Student: The target is a polymorphic toxin type 35 domain-containing protein from Paenibacillus: MFKRYESHVFSADHIKDGIMKLGKDRQLIFSSITEKIGSVDSSKFKQGSNQMHTKINGYDVTIRFYVNENGTVINVNTFMGTADRVIGNLIK

The starting nanobody, numbered sequentially, is: QVQLVESGGGLVQPGGSLRLSCAASGSIGRVVSSGWYRQAPGKQRELVAHITSSGSTNYADSVKGRFTISRDNAKNTVYLQMNSLKPEDTAVYYCNELVFDSSTGDISNMEIYNSWGQGTQVTVSS

The predicted pose of the binder on its target:
């Protein structure tokens, strides 16, 4: 069972790791994340887990999201750094 | 909830120009990105051009300098201006949009809808 009541992007651990360096407020940071998702070739999304590595405001970040059966992007999560582990489909 | 309809395809001679349009309708949230893809018979679908909500553009090497993507936010329409057309540009062209749905007001539960049009045929032939 998985809950979507809290955003993992702005978790206490992510804030400690510097997620707020990505922008001046949470709304700008989320807009930057969605812009990065939109900047890649969306035909490379696969149903299920997807992961991408990019830079926001000069910092390396890892973006993970799920694509459901309707093609909708949900459960967006982002954290500082380039993750060594790939969960699901790595978008290049 | 967003429907995309392409138009502007057709038959054109090499060296000619076409302008494709992609009109979005329905429950339109905030557009994250818009793009044009193409698929020729027997080939995989490939990205031609895309534009983000901030106006950043990206083009396939094969069309750079010849094609221009643009977006008219007032009309919810994205365009692909195709100049100096070549026979290898012959394909069905598909519009794609990623649309952020913020209807809940909760930024942490956002959904991004990935919508595709049905395609418009472009044929470049003498």
């Amino acid at each position: 069972m998985f809950k979507r009541y809290e955003s993992h992007v702005f978790s206490a651990d992510h804030i400690k790791d510097g997620i707020m360096k990505l922008g001046k407020d949470r709304q700008l940071i989320f807009s930057s994340i969605t812009e990065k998702i939109g900047s890649v070739d969306s035909s490379k999304f696969k149903q299920g887990s997807n992961q991408m590595h990019t830079k926001i405001n000069g910092y390396d970040v890892t973006i993970r999201f799920y694509v459901n059966e309707n093609g909708t992007v949900i459960n967006v999560n982002t954290f500082m750094g380039t993750a060594d582990r790939v969960i699901g489909n790595l978008i290049k | 909830q967003v429907q995309l309809v392409e138009s502007g395809g057709g038959l054109v001679q090499p060296g000619g120009s076409l302008r494709l349009s992609c009109a979005a309708s329905g429950s339109i949230g905030r557009v994250v990105s818009s793009g044009w893809y193409r698929q020729a018979p027997g080939k995989q679908r490939e990205l031609v051009a895309h534009i983000t909500s901030s106006g950043s553009t990206n083009y396939a090497d094969s069309v750079k300098g010849r094609f221009t993507i643009s977006r008219d936010n007032a009309k919810n329409t994205v365009y692909l201006q195709m100049n100096s057309l070549k026979p290898e540009d012959t394909a069905v062209y598909y519009c794609n949009e990623l649309v952020f749905d913020s209807s809940t007001g909760d930024i942490s539960n956002m959904e991004i809808y990935n919508s595709w049009g049905q395609g418009t045929q472009v044929t470049v032939s003498s």

Tutor: All structures and binding effects here come from a model that scores the interface, and none is measured.

Student: What happens with L98→Q/I112→V in the binder's CDR3?

Tutor: L98 packs against target I37, S42 and F45, while I112 contacts I37 and V73 and makes a backbone hydrogen bond with V73. Predicted affinity falls sharply, with no reliable pose. A polar glutamine and a shorter valine probably cover this hydrophobic patch poorly.

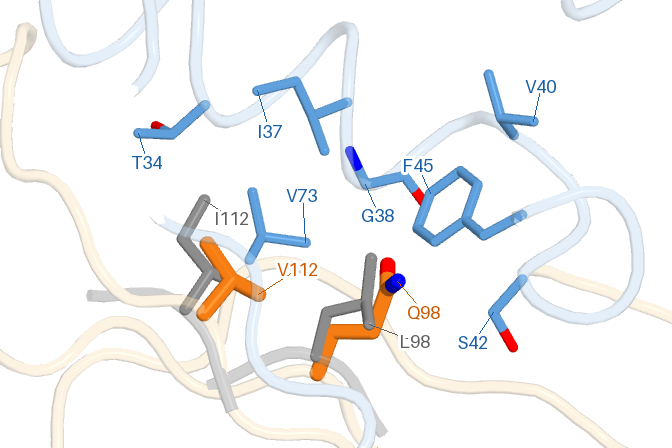
L98→Q/I112→V near target I37, F45 and V73, with old side chains gray, new ones orange and target residues blue. Each close-up shows one of several predicted models, with close polar atoms joined by dashes; only those that persist from model to model count as bonds in the text.

Student: And S56→T/I107→E?

Tutor: S56 in CDR2 grazes target E35, and I107 in CDR3 rests on F30. The score is essentially unchanged, so neither substitution is kept. T56 still grazes E35 and E107 only brushes F30, suggesting that the lost packing matters little here.

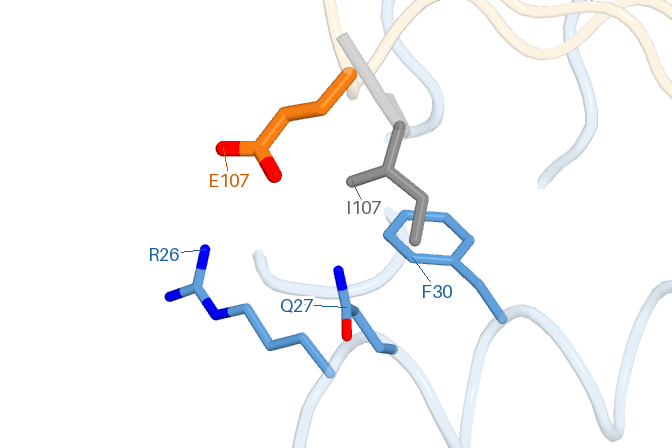
I107→E beside target R26, Q27 and F30.

Student: What about V32→E/S33→H in CDR1?

Tutor: V32 lies against target T34, and S33 sits on G38, hydrogen-bonding to its backbone. This mutant comes out behind in the prediction, and its placement is uncertain. Histidine may crowd the helix, or glutamate may suit the nonpolar contact poorly.

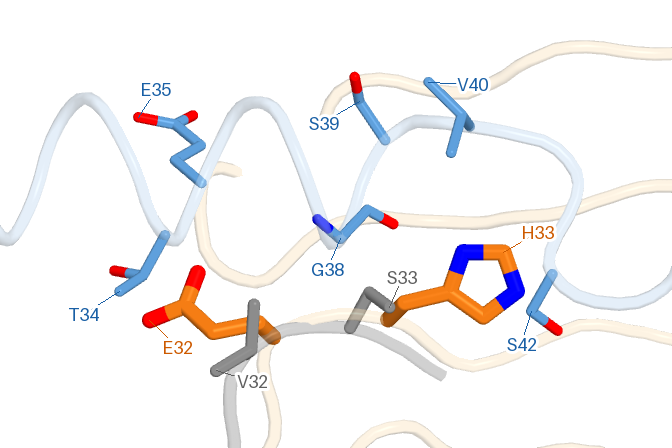
V32→E/S33→H near target T34, E35 and G38.

Student: How does S54→D/Y113→D fare?

Tutor: S54 in CDR2 hydrogen-bonds to target E35, and Y113 in CDR3 lies on T72. The mutant is far inferior by the score and has no dependable pose. Aspartate could repel E35, and removing the ring could cost packing on T72.

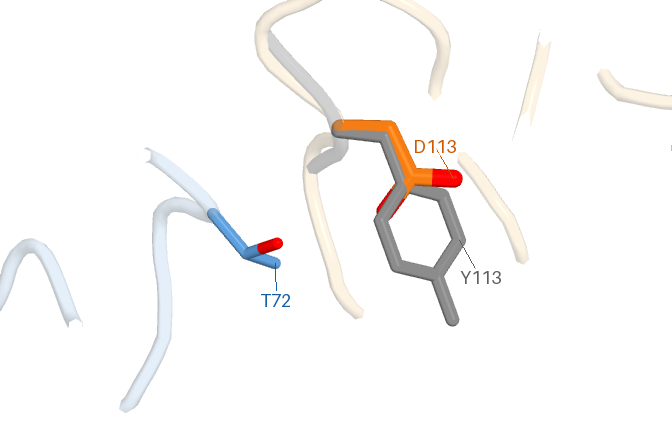
Y113→D beside target T72.

Student: What does S33→A/N114→A do?

Tutor: S33 has its bond to target G38, while N114 in CDR3 only skims S42, F45 and G71. The modelled interface deteriorates badly, leaving no trustworthy pose. Alanine lacks serine's hydroxyl, a plausible cause, though N114 might also support the loop.

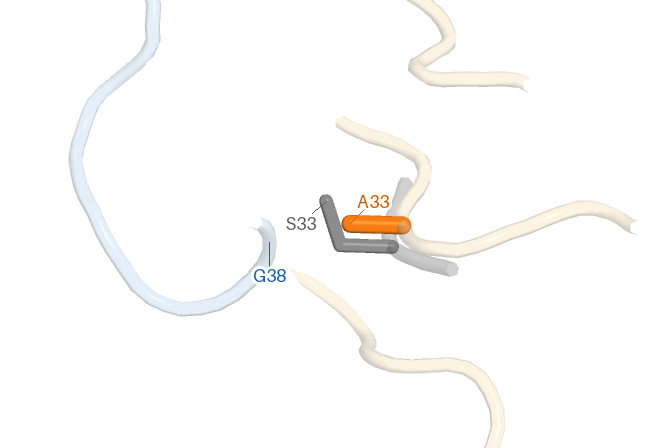
S33→A beside target G38.

Student: And S33→W/N114→M at the same positions?

Tutor: Again these replace the serine on target G38 and a lightly touching asparagine. They are expected to hurt greatly, and the model cannot place the binder with confidence. Glycine lets a partner approach the helix closely, probably too closely for tryptophan.

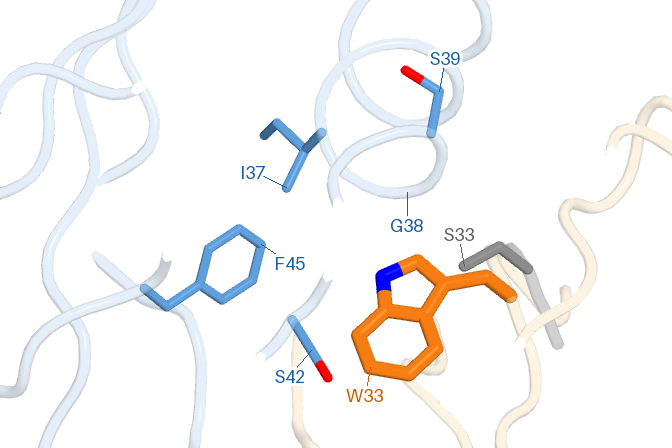
S33→W near target I37, G38 and S39.

Student: What about N109→D/I112→G in CDR3?

Tutor: N109 has no persistent target contact, whereas I112 meets I37 and V73. Predicted affinity drops steeply, with no settled pose. Glycine removes the hydrophobic side chain and may loosen the backbone that pairs with the target strand.

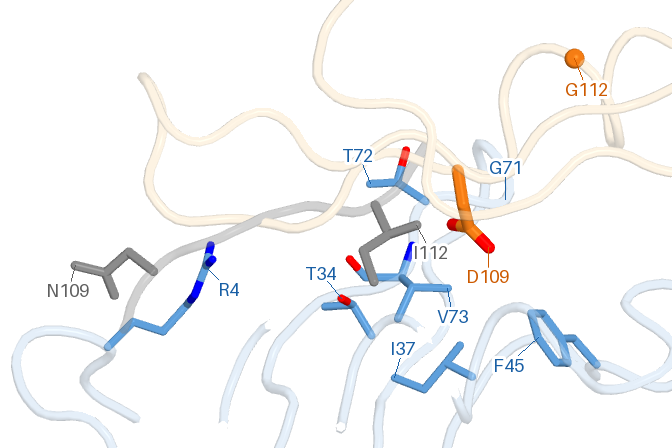
N109→D/I112→G laid onto the earlier pose, near target R4, I37 and V73.

Student: How about S33→D/I107→L?

Tutor: S33 bonds to target G38, and I107 contacts F30. This mutant finishes far behind in the prediction, without a credible pose. Leucine is the milder change, so I suspect aspartate, which normally cannot donate a hydrogen bond as serine does.

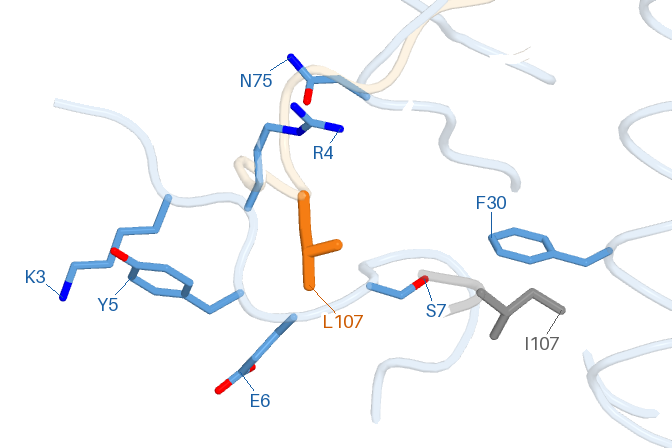
I107→L laid onto the earlier pose, near target Y5, F30 and N75.

Student: What comes of V32→I/I107→V?

Tutor: V32 touches target T34, and I107 touches F30. The modelled interface improves, making this the best design so far. Both new residues keep those partners, while binder H50 shifts its hydrogen bond from the backbone of target S39 to that of G38. Slightly different side-chain sizes may seat the binder better, but the contacts give no clear explanation.

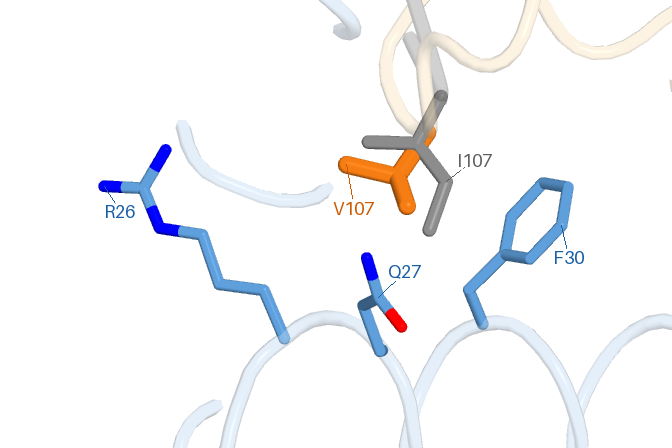
I107→V beside target R26, Q27 and F30.

Student: On that background, what about I28→V/H50→N?

Tutor: I28 in CDR1 makes no lasting contact, while H50 in CDR2 bonds to target G38 and packs against S39. Predicted affinity rises, and both substitutions carry forward. V28 remains uninvolved, N50 bonds to the backbone of target S39 and V40, and binder N58 gains a bond to the S39 backbone. Binder Y37 loses its bond to D41, and V107 its packing on F30. The compact amide may suit the exposed backbone, although its effect is not isolated.

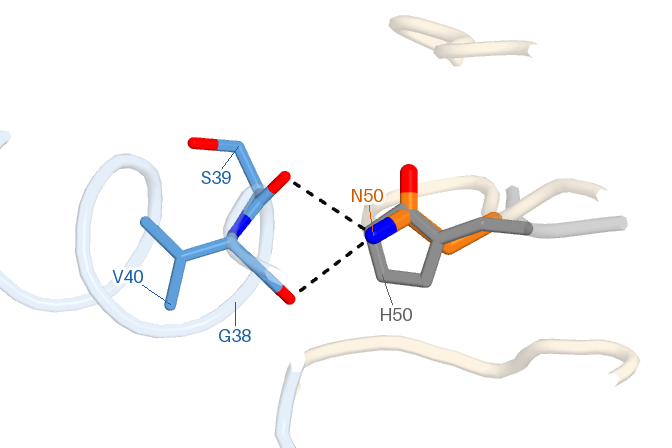
H50→N beside target G38, S39 and V40.

Student: And D106→L/Y113→N?

Tutor: D106 in CDR3 has no regular partner, and Y113 rests on target T72. The mutant scores far below the best design so far. L106 finds no partner either, N113 scarcely reaches T72, and binder N50 loses its bond to V40. Together with the aspartate result at 113, this suggests that the ring is useful.

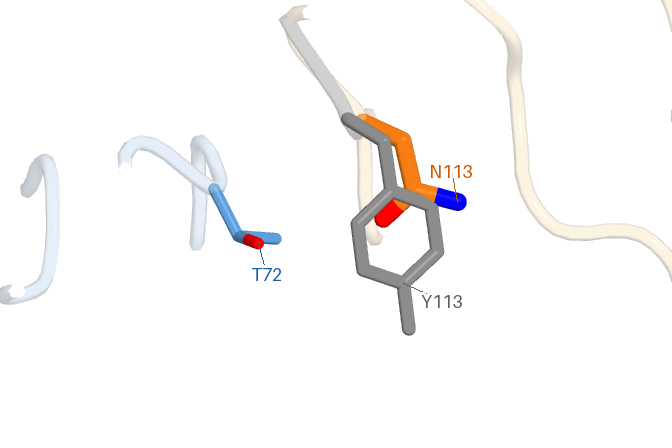
Y113→N beside target T72.

Student: What happens with S33→F/S54→H?

Tutor: These serines hydrogen-bond to target G38 and E35, respectively. The pair is expected to hurt severely, and no convincing pose emerges. Both small hydroxyl side chains give way to rings, which probably fit poorly against the helix.

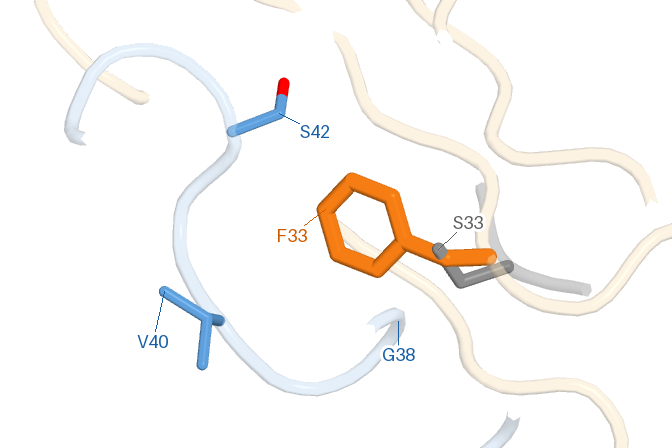
S33→F near target G38, V40 and S42.

Student: And S33→T/T52→H?

Tutor: S33 bonds to target G38, while T52 in CDR2 bonds to E35 and packs against E35 and S39. The modelled interface deteriorates greatly. T33 preserves the G38 bond and V107 regains F30, but H52 only packs on E35. Binder S54 also loses its E35 bond, and N50 both its backbone bonds. Histidine may be disrupting the CDR2 network, though threonine could contribute.

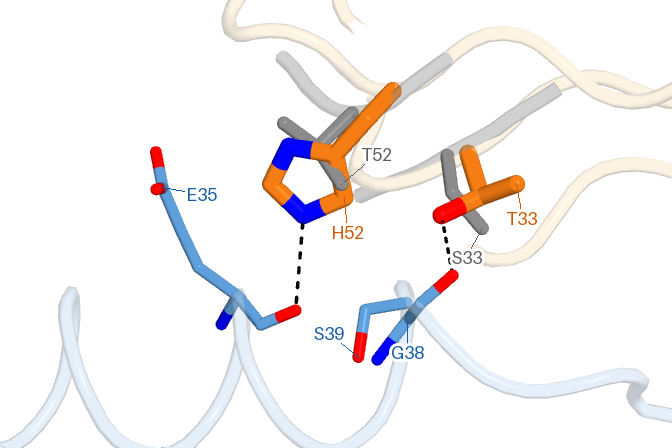
S33→T/T52→H near target E35, G38 and S39.

Student: What about F100→Y/M110→L in CDR3?

Tutor: In the best design so far, F100 contacts target F30 and T34, and M110 contacts F2, Y5, F30 and V76. The mutant comes out ahead in the prediction, so both substitutions stay. Y100 keeps F30, L110 keeps F30 and V76, and V107 packs on F30 again. With fewer partners for the changed residues, the gain may reflect a neater fit around F30.

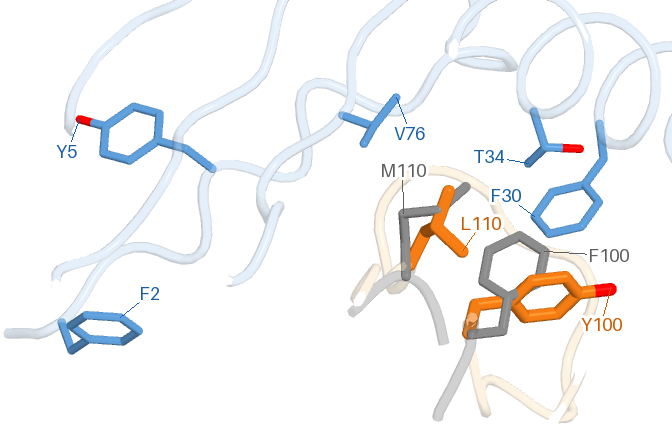
F100→Y/M110→L near target F30, T34 and V76.

Student: How does D106→E/I112→E do?

Tutor: D106 now grazes target F30, and I112 still holds I37 and V73. Predicted affinity falls a long way, and the pose is unreliable. Burying glutamate among those hydrophobic residues would probably be costly.

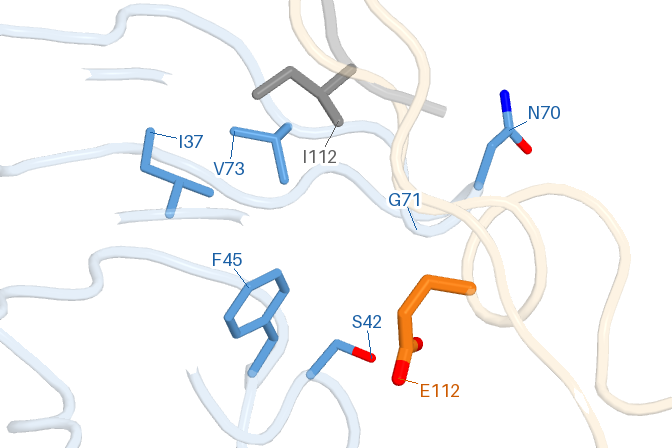
I112→E laid onto the earlier pose, near target I37, F45 and V73.

Student: And V107→A/I112→P?

Tutor: V107 packs against target V9, F30 and V76, and I112 has its side-chain contacts and backbone bond at V73. This mutant is far inferior by the score. The binder adopts a different pose, where neither new residue makes steady contact. Proline lacks the backbone NH used in strand pairing and alanine offers little packing, so both may contribute.

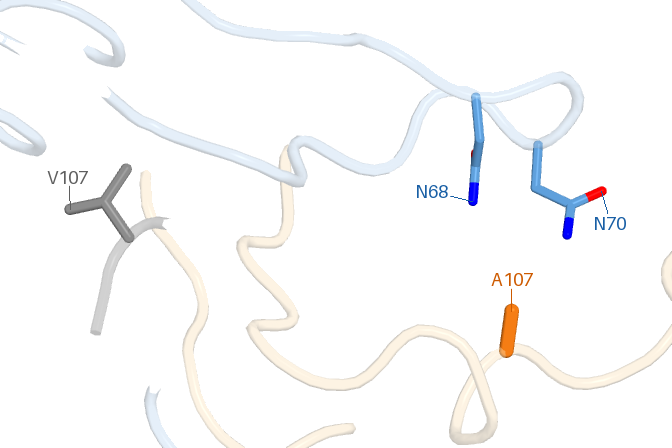
V107→A near target N68 and N70, with the earlier binder laid onto the mutant's pose.

Student: Which design is best overall?

Tutor: The one carrying I28→V/V32→I/H50→N/F100→Y/V107 in place of isoleucine, together with M110→L. It is far superior to the start by the score and has a confidently predicted interface: QVQLVESGGGLVQPGGSLRLSCAASGSVGRVISSGWYRQAPGKQRELVANITSSGSTNYADSVKGRFTISRDNAKNTVYLQMNSLKPEDTAVYYCNELVYDSSTGDVSNLEIYNSWGQGTQVTVSS

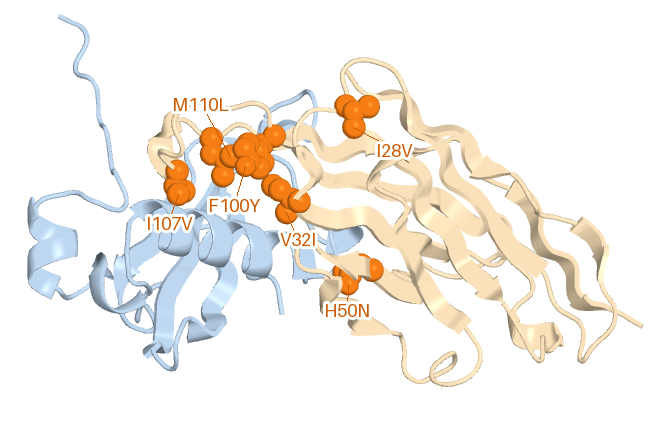
The final complex, with the target pale blue, the binder pale orange and side chains that differ from the start as orange spheres.

Student: So what does this target want from a binder?

Tutor: The predictions favor small polar side chains along the target's helix: S33 against G38, T52 and S54 bonding to E35, and N50 reaching the backbone around G38 and S39. Binder Y37 and N96 also bond to target S42, though neither was varied.

Beside these, they favor hydrophobic packing: I32 on target T34, L98 on F45, and Y100, V107 and L110 around F30. I112 appears central, covering target I37 and V73 while pairing with the strand backbone, and Y113 supplies a ring against T72.

They disfavor rings in place of the small hydroxyl residues, an acid facing E35, polar or shortened side chains at 98 and 112, and small polar residues at 113. Every mutant that changes S33 or I112 falls behind, so both look worth keeping. Since all substitutions come in pairs, these preferences for individual positions remain inferences.